# Side-chain replacements in a minibinder for a Bacillota nucleotidyltransferase domain

The target is a nucleotidyltransferase domain-containing protein from Bacillota.

Target sequence: MNAQTNEIPQQYREDIDKALRILKAEGCTEVYLFGSLAEGRFNEGSDIDLAVKGCPKGKYYKIFGKLLMELNHSVDLIDLDRKNDFVRYIEQEGALLYVQ

Starting binder sequence: SPEDLKYKAGELLDKLTPEDLSPEDRRGFKEVVMSFARYMAKPDLDGFIAEIKKRKEKASPELAKEYAELIEGLEALKKEREQ

Predicted structure:
Amino acid sequence: MNAQTNEIPQQYREDIDKALRILKAEGCTEVYLFGSLAEGRFNEGSDIDLAVKGCPKGKYYKIFGKLLMELNHSVDLIDLDRKNDFVRYIEQEGALLYVQ
Amino acid sequence: SPEDLKYKAGELLDKLTPEDLSPEDRRGFKEVVMSFARYMAKPDLDGFIAEIKKRKEKASPELAKEYAELIEGLEALKKEREQ
């Protein structure tokens, strides 16, 4: 994790570190945070919102399922390589925080 | 818990966008959803099937086709578990 992620509460950082290990092991090349954690708007119950690039073709649902089962916090996973309006919005308007 | 599995499978459903999906993604989606459904408590499996049917009523033709195939697989799983 980079210096900007050091401000995130420890228990969220532990889940983010686990998520990074999973995503790297599955072959994703770039990992970003977005949403409240990336923007510094922490509160109890905040989701861990993750976005990724370069994941192997066809692995998105398997990886997301693994994150859903293994993380302690609610998690969302966005594949930035997909072509849809939400991805376009995030890349244009979102505060993506590169974390690996 | 079994309640967690229904919720988690719902999160997977929310990501189903057929216009974006390769054949590999569609297969992966079905595999993961079925793996969660296998261990759902019976009321949660019933509720999950009902939720998908409700979503299908409002879906685009391509998405409705994917939901129909998933419902077929889930109904078969339900019958298998009742034996």

All structures and binding effects described here are computed predictions, not experimental measurements.

## Round 1

Upon replacement of binder phenylalanine 29 to asparagine, the complex is predicted to form far less readily than with the starting design, which serves as the reference. Phe29, on the binder's second helix, packs against target Tyr61, whereas the variant yields no reliable docked structure. A small polar amide probably cannot supply the nonpolar surface that the tyrosine ring needs. Phe29 stays.

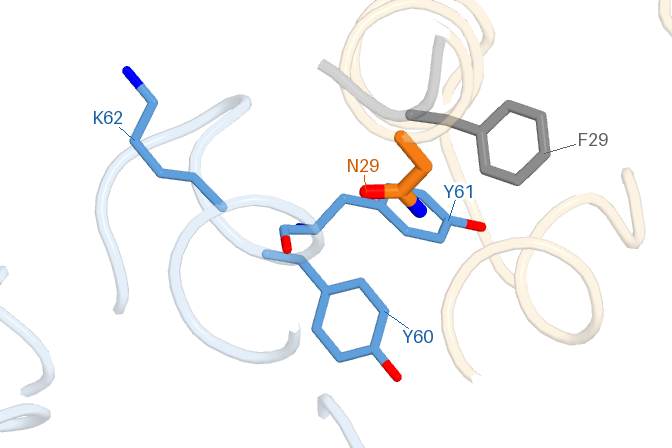
Phenylalanine 29 to asparagine, overlaid on the reference pose near target Tyr60, Tyr61 and Lys62, with the old side chain gray, the new one orange and target residues blue. These views use one predicted model apiece and draw its polar contacts as dashes; the description keeps to bonds found in a majority of the models.

## Round 2

The phenylalanine 36 to glutamine variant behaves in the model as a severely compromised binder. In the reference, this second-helix ring lies against target Gly65 and Met69; with glutamine, the binder cannot be placed with confidence. Glycine leaves an open patch on the target helix, which a flat ring likely covers better than a flexible polar chain. The replacement is dropped.

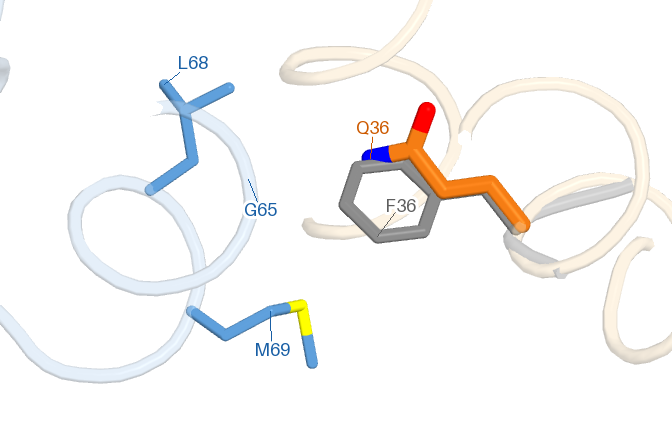
Phenylalanine 36 to glutamine, overlaid on the reference pose beside target Gly65, Leu68 and Met69.

## Round 3

When you change binder leucine 16 to tryptophan, predicted affinity falls sharply. Leu16, in the loop after the first helix, makes a backbone hydrogen bond to target Tyr61. Tryptophan rests against that tyrosine instead, and binder Lys15 stops packing against target Tyr60 and Tyr61. The bulky indole seems to disturb the local fit, so leucine is retained.

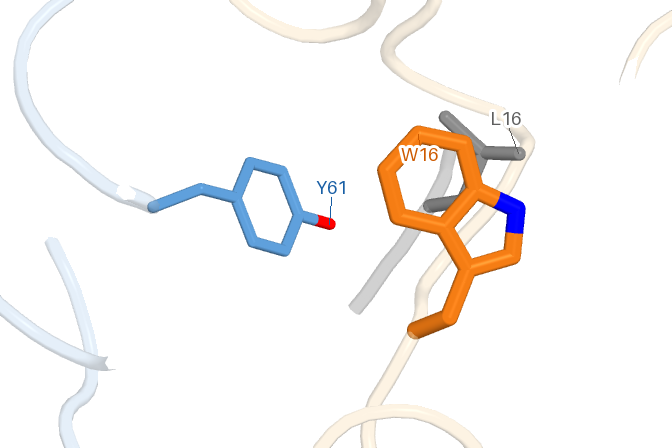
Leucine 16 to tryptophan, next to target Tyr61.

## Round 4

Upon replacement of lysine 8 to arginine and lysine 15 to histidine, both in the binder's first helix, the complex is predicted to form less readily. Arg8 keeps the lysine's packing and hydrogen bond with target Leu68, and adds a bond to the Leu71 backbone. Binder Phe36 also picks up Leu68.

His15 preserves the contacts with target Phe64 and, through its backbone, Tyr61. However, it gives up packing against Tyr60 and Tyr61, and the salt bridge to Asp76 becomes a hydrogen bond. A shorter, mostly neutral side chain may suit that acid less well, but this pair cannot separate the two effects. Neither replacement is kept.

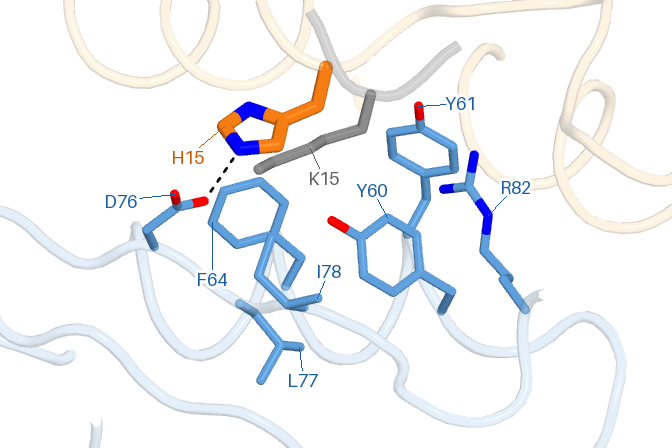
Lysine 15 to histidine, among target residues including Tyr60, Tyr61, Phe64 and Asp76.

## Round 5

The aspartate 25 to glutamate variant is predicted to be a much poorer binder. Asp25, early in the second helix, hydrogen-bonds to the backbone of target Gly58, while glutamate only leans against it. Binder Lys15 also loses its packing with target Tyr60 and Tyr61, and binder Leu16 its bond to Tyr61. Since the charge is unchanged, the extra methylene probably misplaces the carboxylate. Asp25 remains.

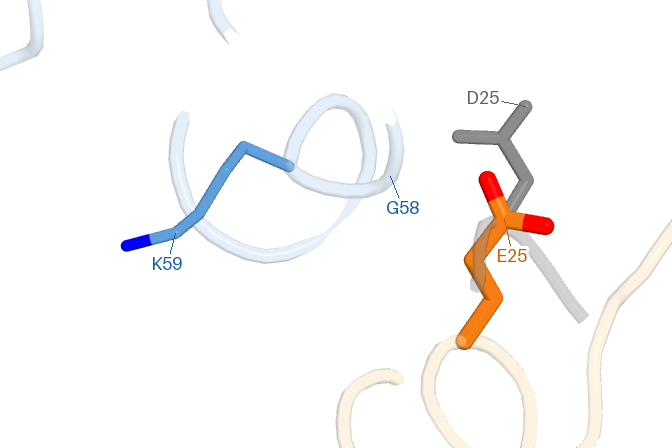
Aspartate 25 to glutamate, beside target Gly58 and Lys59.

## Round 6

When you change binder valine 32 to threonine, predicted affinity rises. Both residues pack against target Tyr61 from the second helix, but threonine adds a hydrogen bond to the backbone of target Lys62. Swapping a methyl for a hydroxyl preserves the small branched shape, which plausibly allows a polar contact without crowding. This variant becomes the reference.

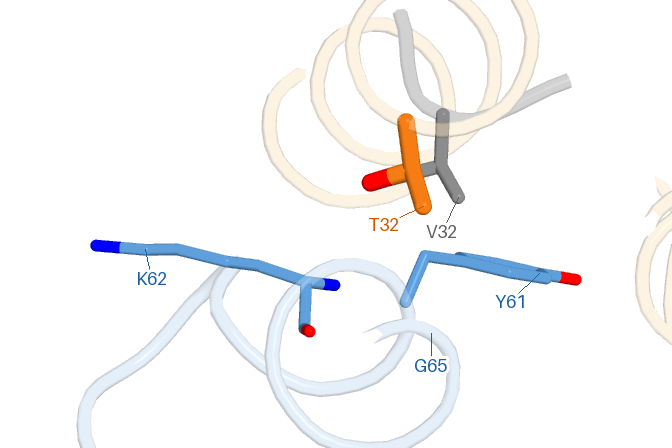
Valine 32 to threonine, facing target Tyr61, Lys62 and Gly65.

## Round 7

Upon replacement of glycine 28 to alanine and phenylalanine 36 to tyrosine, the complex is predicted to form far less readily. In the reference, binder Gly28 only grazes target Gly58 and Tyr61, while Phe36 covers Gly65, Leu68 and Met69. The variant has no dependable binding geometry. The added hydroxyl may be unwelcome on that nonpolar patch, though the alanine could also contribute. Both replacements are discarded.

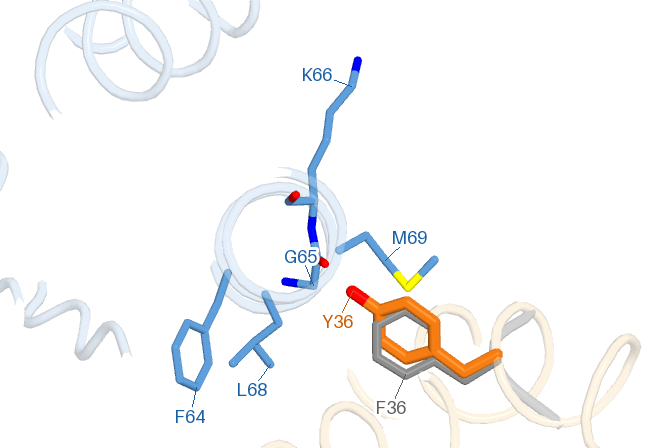
Phenylalanine 36 to tyrosine, overlaid on the reference pose near target Phe64, Gly65, Leu68 and Met69.

## Round 8

The lysine 54 to glutamate variant behaves in the model as a binder roughly equivalent to the reference. Neither residue at this third-helix position makes lasting contact with the target, which likely explains why reversing the charge matters so little. The reference keeps Lys54.

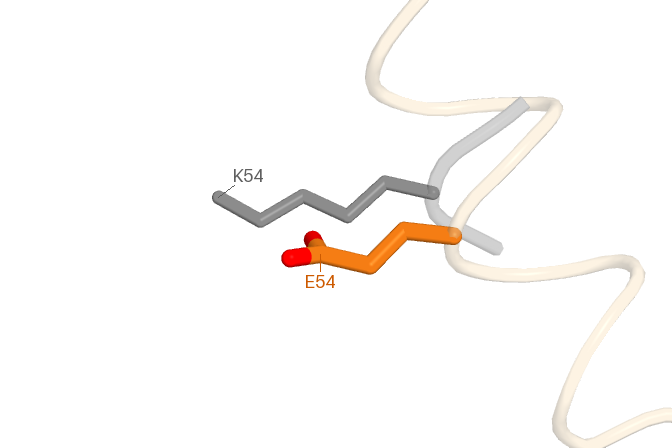
Lysine 54 to glutamate, with no target residue near enough to be drawn.

## Round 9

When you change binder leucine 12 to tyrosine, predicted affinity drops steeply. Leu12 extends from the first helix onto target Phe64 and Leu68, and no credible complex emerges with tyrosine in its place. A longer, rigid ring probably does not fit a space that suits a compact aliphatic group. Leucine stays.

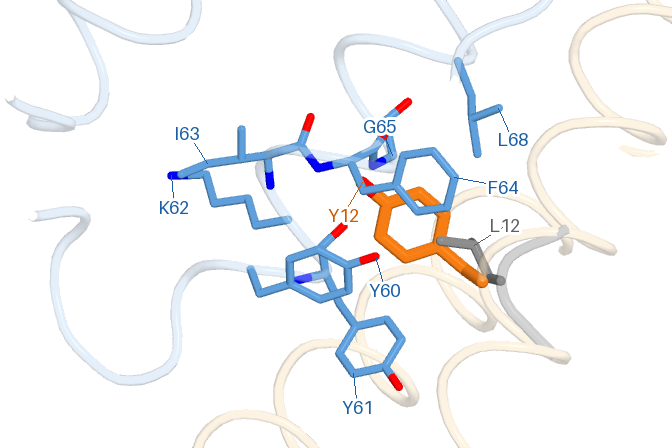
Leucine 12 to tyrosine, overlaid on the reference pose near target Tyr61, Phe64, Gly65 and Leu68.

## Round 10

Upon replacement of binder threonine 32 to isoleucine, the complex is predicted to form much less readily. Isoleucine touches target Gly65 but loses both the Tyr61 packing and the bond to Lys62. Elsewhere, binder Asp25 comes against Tyr61, and binder Leu5 leaves target Met69. Valine also lacks a hydroxyl yet packs against Tyr61, so the added bulk is the likely cause of this shift. Thr32 is retained.

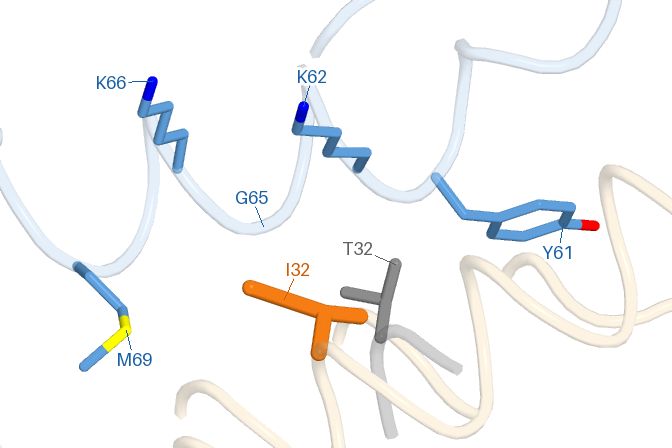
Threonine 32 to isoleucine, near target Tyr61, Lys62, Gly65 and Met69.

## Round 11

The variant combining glutamate 11 to leucine with glycine 28 to methionine is predicted to bind about as well as the reference. Leu11, on the first helix, lies against target Leu68 just as glutamate does. Met28 reaches target Lys62, and binder Glu24 now meets target Gly58. The added packing brings no evident net benefit, and neither replacement is adopted. Room for methionine also makes simple crowding by Ala28 a less likely explanation for round 7.

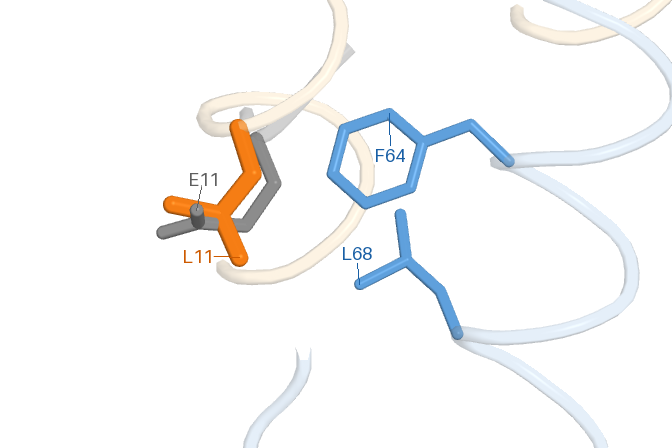
Glutamate 11 to leucine, beside target Phe64 and Leu68.

## Round 12

When you change phenylalanine 36 to glutamine, this time in the Thr32 background, predicted affinity falls sharply. The ring's packing against target Gly65, Leu68 and Met69 gives way to a complex too uncertain to interpret. As in round 2, a polar amide appears unable to stand in for the aromatic surface. The reference is unchanged.

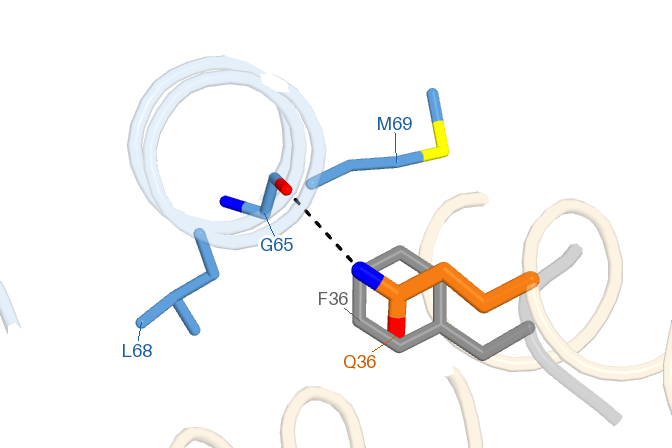
Phenylalanine 36 to glutamine, overlaid on the reference pose by target Gly65, Leu68 and Met69.

## Round 13

Upon replacement of binder lysine 8 to arginine alone, the complex is predicted to form less readily. Both side chains pack against target Leu68 and hydrogen-bond to its backbone, so the contacts do not explain the decline. The result does suggest that His15 need not account for the whole loss in round 4. Lys8 stays.

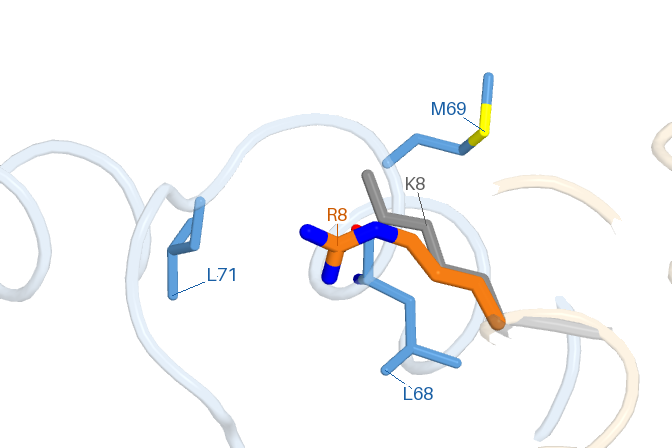
Lysine 8 to arginine, near target Leu68, Met69 and Leu71.

## Round 14

The phenylalanine 36 to tryptophan variant behaves in the model as a binder on a par with the reference. The indole covers the same target residues, Gly65, Leu68 and Met69. Binder Asp20 gains packing and a hydrogen bond with target Tyr61, plus a salt bridge with Arg82, while binder Lys15 and Leu21 stop packing against Tyr61. The patch evidently accepts a larger ring, suggesting that tyrosine's hydroxyl is a likelier problem in round 7 than its bulk. With no clear gain, Phe36 is kept.

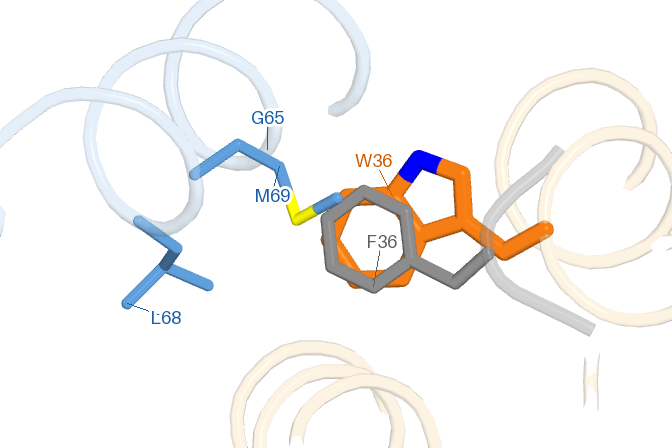
Phenylalanine 36 to tryptophan, over target Gly65, Leu68 and Met69.

## Round 15

When you change binder leucine 12 to tryptophan, predicted affinity falls a long way. Trp12 keeps target Phe64 and Leu68, spreads onto Tyr61 and Gly65, and hydrogen-bonds to the Tyr61 backbone. Binder Lys8 gains a bond to the target Leu71 backbone, and binder Leu16 packs against Tyr61.

However, binder Glu11 loses target Leu68, and binder Lys15 loses both its packing and its backbone bond with Tyr61. As with tyrosine, the ring seems too large here, making its own contacts at its neighbors' expense. Leu12 remains.

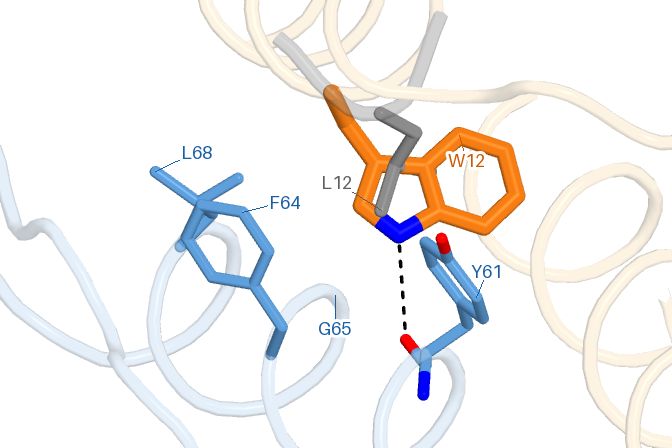
Leucine 12 to tryptophan, against target Tyr61, Phe64, Gly65 and Leu68.

## Round 16

Upon replacement of lysine 15 to tyrosine and glutamate 24 to histidine, the complex is predicted to form less readily. Tyr15 retains the backbone bond to target Tyr61 and lies against Phe64, Asp76 and Ile78, but no longer packs with Tyr60 or Tyr61. A hydrogen bond replaces the Asp76 salt bridge. Binder position 24 only brushes the target with either residue.

Binder Asp20 gains a salt bridge to target Arg82, while binder Glu11 now sits close to the like-charged Asp76. Losing a positive charge beside these acids is a plausible cost, though His24 cannot be excluded as a cause. Neither replacement is kept.

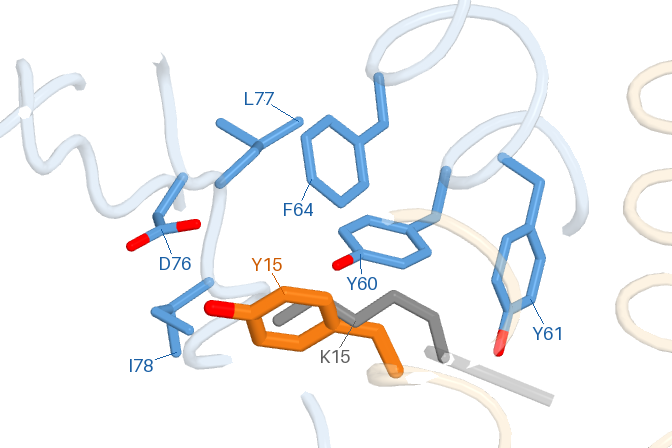
Lysine 15 to tyrosine, near target Tyr60, Tyr61, Phe64, Asp76 and Ile78.

## Round 17

The variant combining glutamate 11 to lysine with glycine 73 to aspartate behaves in the model as an improved binder. Where Glu11 only packs against target Leu68, Lys11 also lies along Phe64, forms a salt bridge with Asp47 and hydrogen-bonds to the Val75 backbone. Binder Tyr7 gains a hydrogen bond to target Ser74.

Lysine's hydrocarbon stem and charged tip seem well matched to a nonpolar patch bordered by acids. Position 73, on the binder's fourth helix, has no persistent target contact before or after, but an indirect contribution remains possible. The pair is carried forward as the new reference.

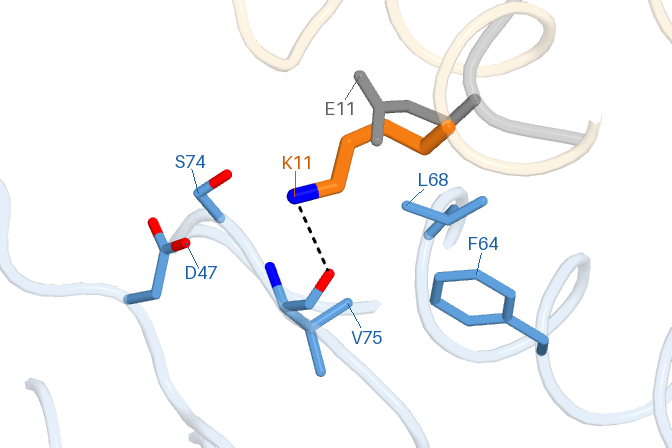
Glutamate 11 to lysine, among target Asp47, Phe64, Leu68, Ser74 and Val75.

## Round 18

When you change lysine 11 to histidine and phenylalanine 36 to lysine, predicted affinity falls sharply. His11 still touches target Phe64 and Leu68 but loses Asp47 and Val75, and the bond from binder Tyr7 to target Ser74 disappears. Lys36 keeps target Gly65 but loses Met69. Histidine probably lacks the necessary reach and charge, while lysine brings a charge to a nonpolar patch; their separate costs are unknown. The reference stands.

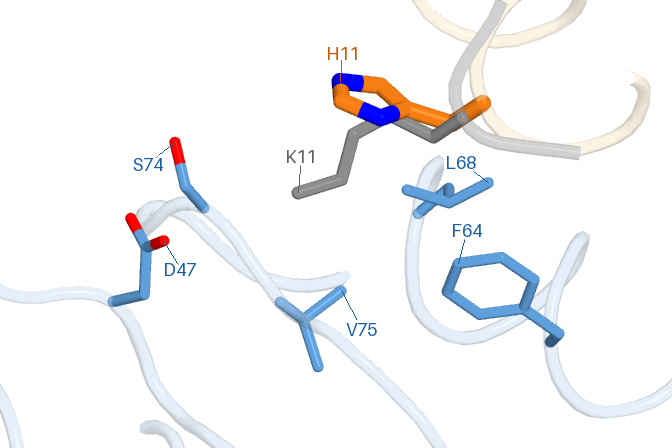
Lysine 11 to histidine, near target Asp47, Phe64, Leu68, Ser74 and Val75.

## The resulting design

The best design is the round 17 variant, carrying valine 32 to threonine, glutamate 11 to lysine and glycine 73 to aspartate. It is predicted to bind far better than the starting design, with a confidently modelled interface.

Final binder sequence: SPEDLKYKAGKLLDKLTPEDLSPEDRRGFKETVMSFARYMAKPDLDGFIAEIKKRKEKASPELAKEYAELIEDLEALKKEREQ

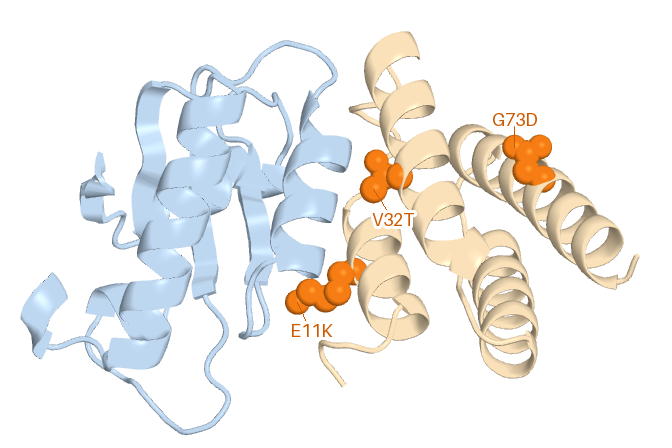
The final complex, with the target pale blue, the binder pale orange and the side chains that differ from the start shown as orange spheres.

## What the predictions favor for this target

The predictions favor close nonpolar packing along the target helix bearing Tyr61, Phe64, Gly65, Leu68 and Met69. On the binder, that means phenylalanine at 29, a compact leucine at 12, and phenylalanine or tryptophan at 36, with Leu5 also meeting target Met69. Position 32 needs a small side chain, preferably threonine, although its bond to target Lys62 is absent from the final model and may not be the whole explanation.

Around this core, the models favor lysines at binder positions 11 and 15, which lie across target Phe64 and pair with Asp47 and Asp76, respectively. Support for both comes from paired replacements. Lysine is also preferred over arginine at 8, by target Leu68. Binder Leu16 holds a backbone bond to target Tyr61, and Tyr7 bonds to target Ser74. Position 25 favors the short aspartate, which ends up paired with target Arg82.

The predictions argue against small or flexible polar residues at binder positions 29 and 36, large rings at 12 and 16, and even one extra carbon at 25 or 32. A new contact is of little use when it displaces the existing fit, especially around target Tyr61.